Minibinder design against a Treponema pyrophosphokinase

A histidine on the face of a helix marks this site, with leucines to one side and a run of acidic residues to the other. It belongs to 2-amino-4-hydroxy-6-hydroxymethyldihydropteridine pyrophosphokinase from Treponema, an enzyme of folate synthesis. Every structure here, and every rise, fall or lack of change in affinity, is a computed estimate rather than a measurement.

Target sequence: MAGEFVVLGLGSNRKNDGLDCVGLLGEAVRELSPSFSRFCCSSIYRTKPMYVEAQDDFFNMAMCGVLRERWEPLRFLGEIHRIEALLGRNRAAEIRNGPRSLDIDIEYFGGMKISEPDLTVPHPRVHERAFVLVPACEALSAFGGQDALIEEYSTFLGRIGACGVEKFMDSRDFQNLRARV

Starting 66-residue binder: MTVEEVRKLIDEAFKDGPPSEETLERVAKAIKEKKAEGDEEAFLRLEYRFKQKARDVGLMVTGLFN

Folding the sequences together gives this model.
């Protein structure tokens, strides 16, 4: 039985090493891809925290698609944690460049509204976050057939703007990079 | 600590903006103890809360759970 349509936000940061962040995001997509029957990824965007000027830049993207089978959201969080832990502990990168930072967040899960202590999906503040909305709109548009969600996210983005979010690597180049392994 | 106590610890850590690295490590330790106690559900939920709070102040904390 086909699973739910989901939108994931992926993020990474590492001082002065955007290409290492892109590599890590590519590894994350490869680990996530077996869970999907079909998916699309956005471009990689570089973003700056609006209120914290001393922070390193973040590299954000979205991945959206249809899960191959039904997942309970908590079980999917477990898979997300497994991937985050796996890739954050890359031994070679850990030795040379320190710990790798990877966040995978559930932004949308099959139209479900989950409002539990410590787990809210859709994320209650998605409407405030250009670093989520910009890549998500791109991935949704590439996937097709998600007009209502695109309209909602585009409305949010129109209210807050895309300030501080700039394309770092086009989705085509990112796809080519992921294909090499 | 109970789940509610760890939740409060997370919220207190972020109430005045980005916490120190020492504070982040202390919070992560408390969350990891839920996994060590066998409460995987509590661990996943609290880790997610911690990630979201950190994200709101421009920090990433998943590296603390390696």

The binder's third helix runs past that histidine, H81, and the target's L77, E84, D105 and D118. Its tail reaches the strands that carry the target's F58 and D103. Mutations are always in the binder, and each step is made from, and compared with, the best design so far.

The first step, F43S+M60T, is expected to give a weaker binder. On the third helix, F43 rests against the target's H81, which serine no longer reaches. In the tail, threonine gains a hydrogen bond to the target's S101 but loses methionine's contact with G11 and S12. Either loss of covered surface could be responsible.

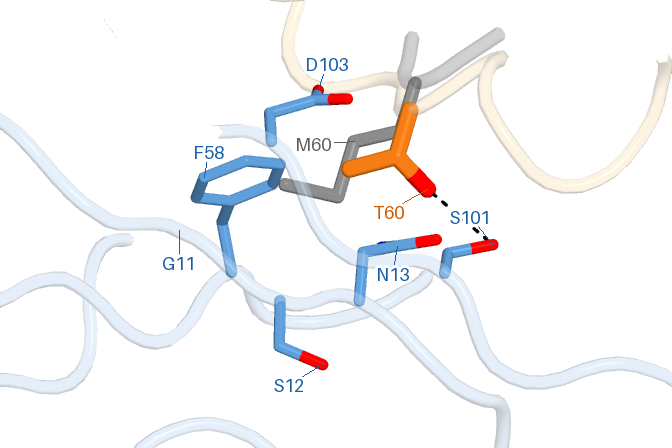
M60T beside target G11, S12, N13, F58, S101 and D103, with the old side chain gray, the new one orange and the target's residues blue. The close-ups each come from a single predicted structure, whose polar contacts are dashed; only those that persist from model to model count as bonds in the text.

With L44N+Y48S+V57M, all in the third helix, predicted affinity is lower. The binder cannot be placed reliably, so its new contacts are unknown. Beforehand, L44 covers the target's L74, G78 and H81, Y48 lies against its L77 and L119, and V57 has no stable partner. Small polar side chains plausibly serve this largely nonpolar patch poorly.

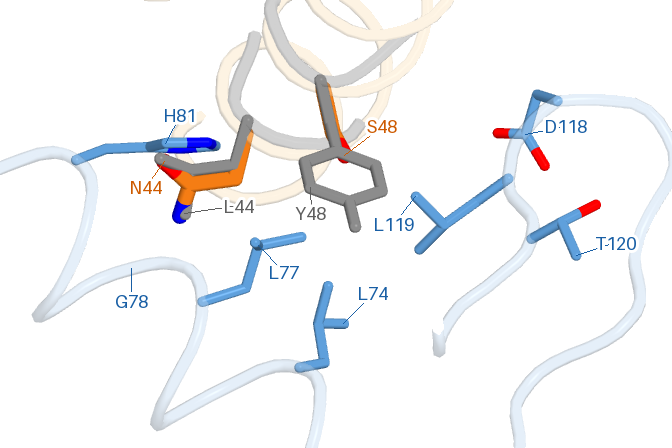
Y48S and L44N near target L74, L77, G78, H81 and L119.

E47R alone is expected to make a stronger binder. The original glutamate hydrogen-bonds to the target's H81 but sits close to another negative charge, the target's E84. Arginine keeps the histidine contacts and forms a salt bridge with E84, so the gain probably comes from turning repulsion into attraction. The mutation is carried forward.

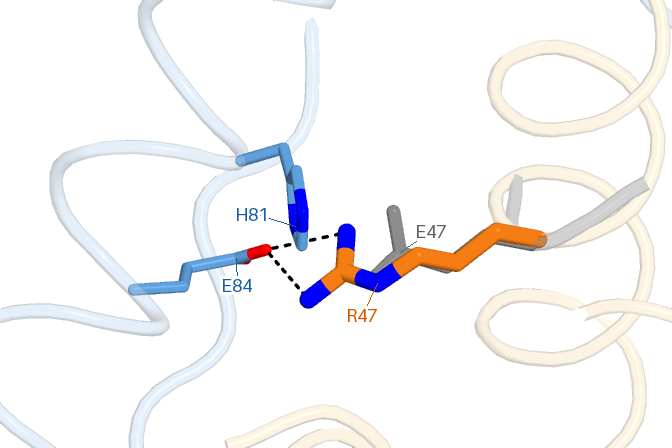
E47R with target H81 and E84.

Next comes L44I+M60F, for which predicted affinity is lower. Isoleucine reaches the target's L77 but leaves H81, and the binder's F43 also loses that histidine. Phenylalanine retains the target's G11, F58 and D103 while giving up S12 and S101. A rigid ring may follow these strands less well than flexible methionine, though the pair cannot be separated.

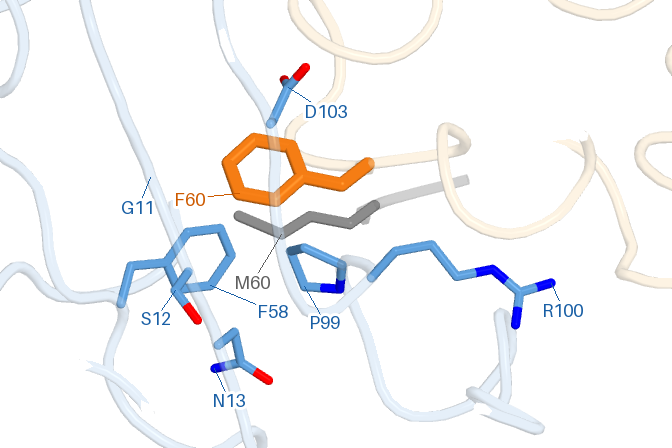
M60F near target G11, S12, F58 and D103.

R47Y+L64F yields what is expected to be a stronger binder. Tyrosine lies against the target's H81 and hydrogen-bonds to E84, so a neutral donor can stand in for the salt bridge. Elsewhere, the binder's K35 gains a hydrogen bond to H81, and its Y48 one to the target's D105. Tail position 64 has no lasting target contact with either residue, which makes Y47 the likelier cause without proving it. Both mutations stay.

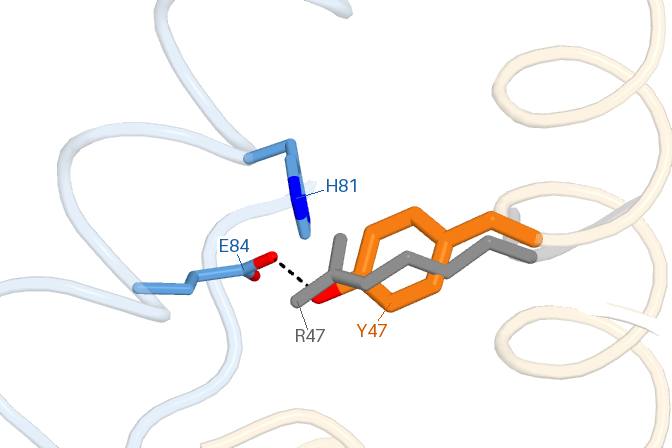
R47Y with target H81 and E84.

For L44Y+R45Y+V57F, predicted affinity is much lower. Y44 touches the same target residues as leucine, G78 and H81, and F57 settles against the target's Y51. Y45 cannot make arginine's salt bridges to the target's E116 and D118, and the hydrogen bonds from binder K35 and Y48 to H81 and D105 also go. The added aromatic bulk apparently does not compensate for these polar losses.

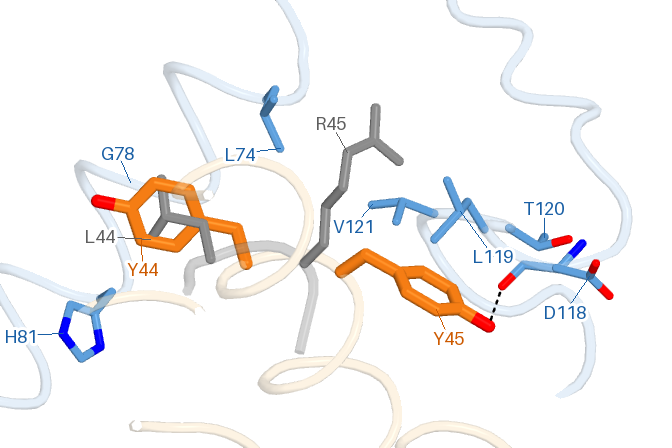
R45Y and L44Y near target G78, H81, D118 and L119.

The design with K35Y+Y47S+G58Y is expected to be a much weaker binder. Y35, on the second helix, drops lysine's hydrogen bond to the target's H81, and S47 reaches neither H81 nor E84. In the tail, the new tyrosine finds the target's P49, Y51, F58 and F131. Leaving the histidine and glutamate may cost more than this fresh surface returns.

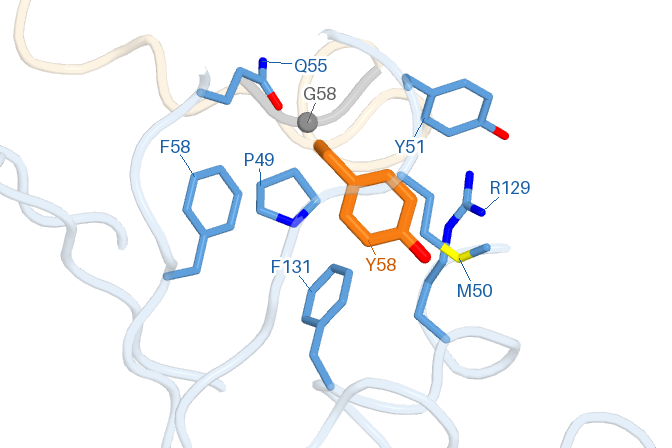
G58Y among target P49, Y51, F58 and F131.

I31V leaves predicted affinity about the same. Neither side chain at this second-helix position makes sustained contact with the target. The binder's Y48 does shift its hydrogen bonds from the target's D105 and I106 backbone to the backbone of L77 and H81, suggesting that it has more than one workable arrangement. I31 is retained.

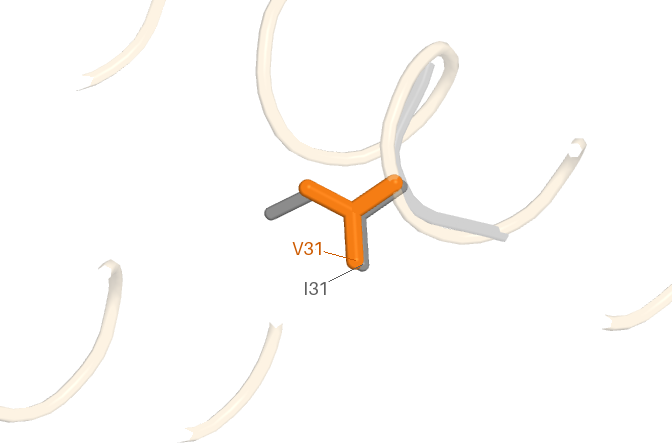
I31V, with no target residue close enough to draw.

After Q52L+G58W+T62F, predicted affinity is lower. L52 stays against the target's H123 but cannot make glutamine's hydrogen bond to the T120 backbone. In the tail, W58 bonds to the backbone of the target's L102, while F62 gives up threonine's bond there and spreads onto G88 and S101. Binder K35, Y48 and R49 each lose a hydrogen bond too, so the larger rings may be disturbing the wider fit.

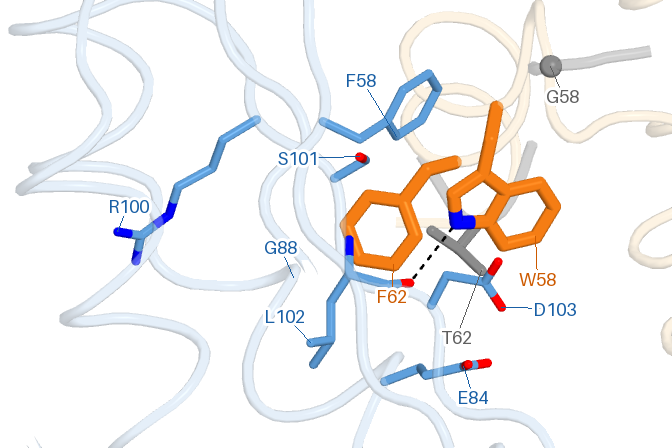
T62F and G58W near target E84, G88, S101, L102 and D103.

L44I+K51S+L59Q is expected to produce a weaker binder. Isoleucine broadens its contact to the target's L74 and L77, and tail position 59 only grazes the target before and after. The conspicuous loss is the binder's K51, which forms salt bridges with the target's E84 and D103 and hydrogen-bonds to the I104 backbone. Serine, short and uncharged, merely brushes D103.

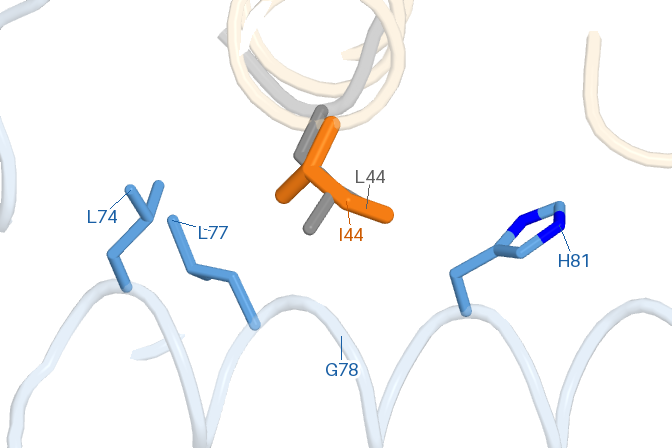
L44I with target L74, L77, G78 and H81.

Predicted affinity is lower with Y48K+R49K+M60A. K48 still touches the target's L77 and L119 but loses V121, D105 and the I106 backbone. K49 lacks arginine's hydrogen bonds to the backbone of the target's P117 and D118, and A60 keeps only F58 from methionine's strand contacts. All three mutations thin the interface, and any could contribute.

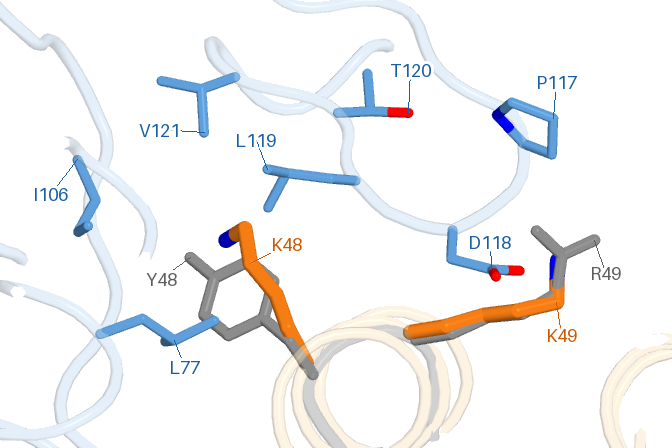
Y48K and R49K near target L77, I106, P117, D118, L119 and V121.

K51G, made alone, is expected to give a weaker binder. Glycine abandons the target's E84, D103 and I104, and the binder's T62 loses its packing against the target's L102. This isolates the value of the lysine, whose long, positive side chain suits the gap between the acids. Glycine may also loosen the helix.

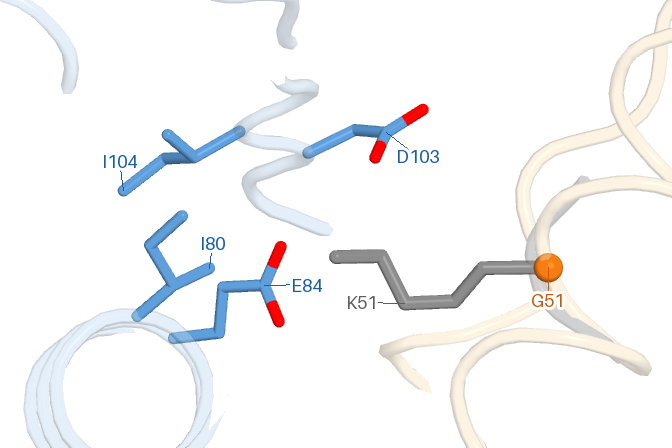
K51G with target I80, E84, D103 and I104.

With G63A, predicted affinity is essentially unchanged. Glycine at this tail position has no regular partner, and the added methyl group only skims the target's S101. There seems to be room for it but little to gain, and G63 stays.

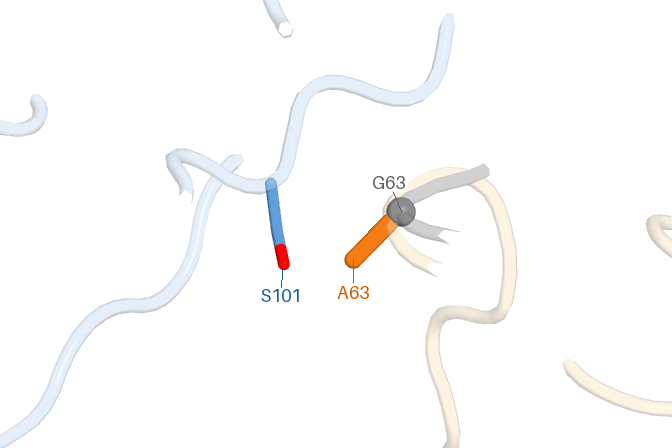
G63A beside target S101.

Y47Q+Q52T is expected to make a much weaker binder. The new side chains still touch the target's H81 and H123, respectively, but their predecessors' hydrogen bonds to E84 and the T120 backbone are gone. Binder K35 and F43 also lose H81. Both replacements are polar, so reach and geometry seem to matter beyond the mere ability to donate a hydrogen bond.

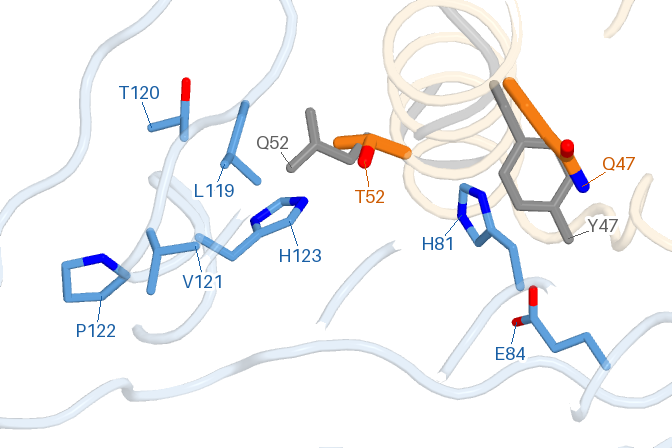
Q52T and Y47Q near target H81, E84, T120 and H123.

For D16S+Y47F+M60F, predicted affinity is far lower. Loop position 16 stays clear of the target, and F60 this time keeps methionine's partners and adds the target's N13. F47 remains against H81 but has no hydroxyl for E84. That missing bond is a plausible cause, although binder K35 and Y48 lose hydrogen bonds as well, and M60F has already appeared in a design predicted to be weaker.

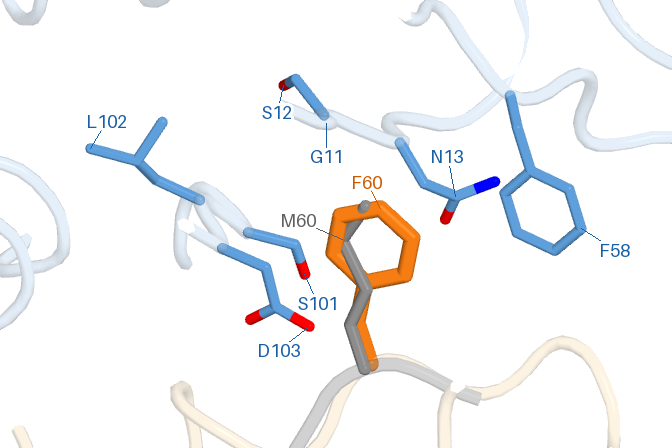
M60F among target G11, S12, N13, F58, S101 and D103.

R49E+K51D is expected to result in a much weaker binder, and the modelled complex is too uncertain to read contacts from. Before the change, binder R49 lies against the target's D118, and binder K51 bridges its E84 and D103. Reversing both charges would set acids against acids, a likely source of repulsion.

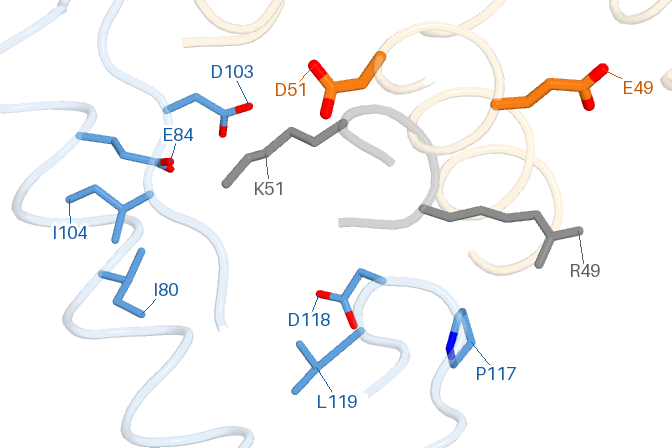
K51D and R49E near target E84, D103, I104, P117 and D118.

With K34L+Y48Q+D56Q, predicted affinity is higher. Q48 keeps the target's L77, L119 and V121 and the hydrogen bond to D105, though not the bond to the I106 backbone. Q56 retains a hydrogen bond to the target's H123 but gives up aspartate's salt bridges with R125 and R129. Position 34, on the second helix, stays out of the interface. The contacts do not explain the gain, and no one mutation can be credited. All three are kept.

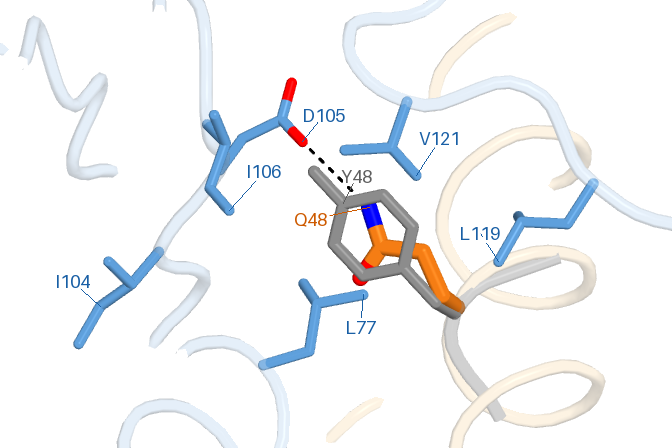
Y48Q with target L77, D105, I106, L119 and V121.

The best design overall differs from the start by K34L+E47Y+Y48Q+D56Q+L64F. It is expected to be a much stronger binder than the starting design, and its interface is modelled with confidence.

Final sequence: MTVEEVRKLIDEAFKDGPPSEETLERVAKAIKELKAEGDEEAFLRLYQRFKQKARQVGLMVTGFFN

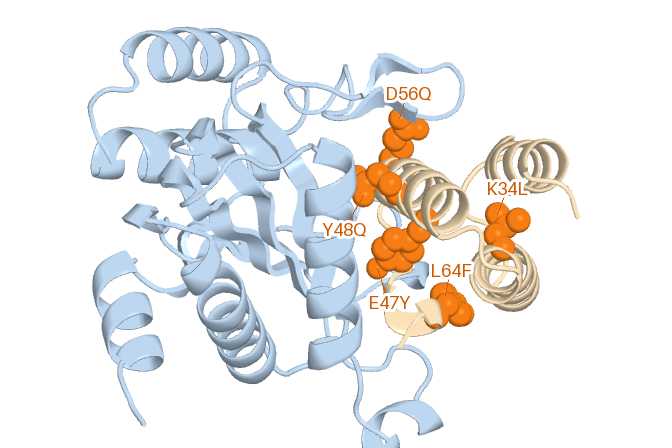
The whole final complex, with the target pale blue, the binder pale orange and the side chains that differ from the start as orange spheres.

The predictions favor a helix that answers the target's acids with positive charges and hydrogen-bond donors. The clearest evidence, from single mutations, is at binder positions 47 and 51. Position 47 does best with a side chain that covers the target's H81 and also bonds to E84, as tyrosine and arginine do. Position 51 favors lysine between the target's E84 and D103.

The remaining preferences rest on combined mutations and are less certain. The predictions favor keeping binder F43 and L44 against the helix bearing H81, and R45 and R49 toward the target's D118. Binder position 48 accepts glutamine or tyrosine, each able to span the target's L77, L119 and V121 and reach D105. Binder Q52 supplies a bond to the target's T120 backbone, and flexible M60 fits the strands around its F58 and D103.

The changes to avoid, by these predictions, are acids facing the target's E84, D103 or D118, and shortened side chains at the main contacts. Added aromatic bulk at binder positions 44, 45, 57, 58, 60 and 62 appears only in designs predicted to be weaker, while small changes at 31 and 63 make little difference.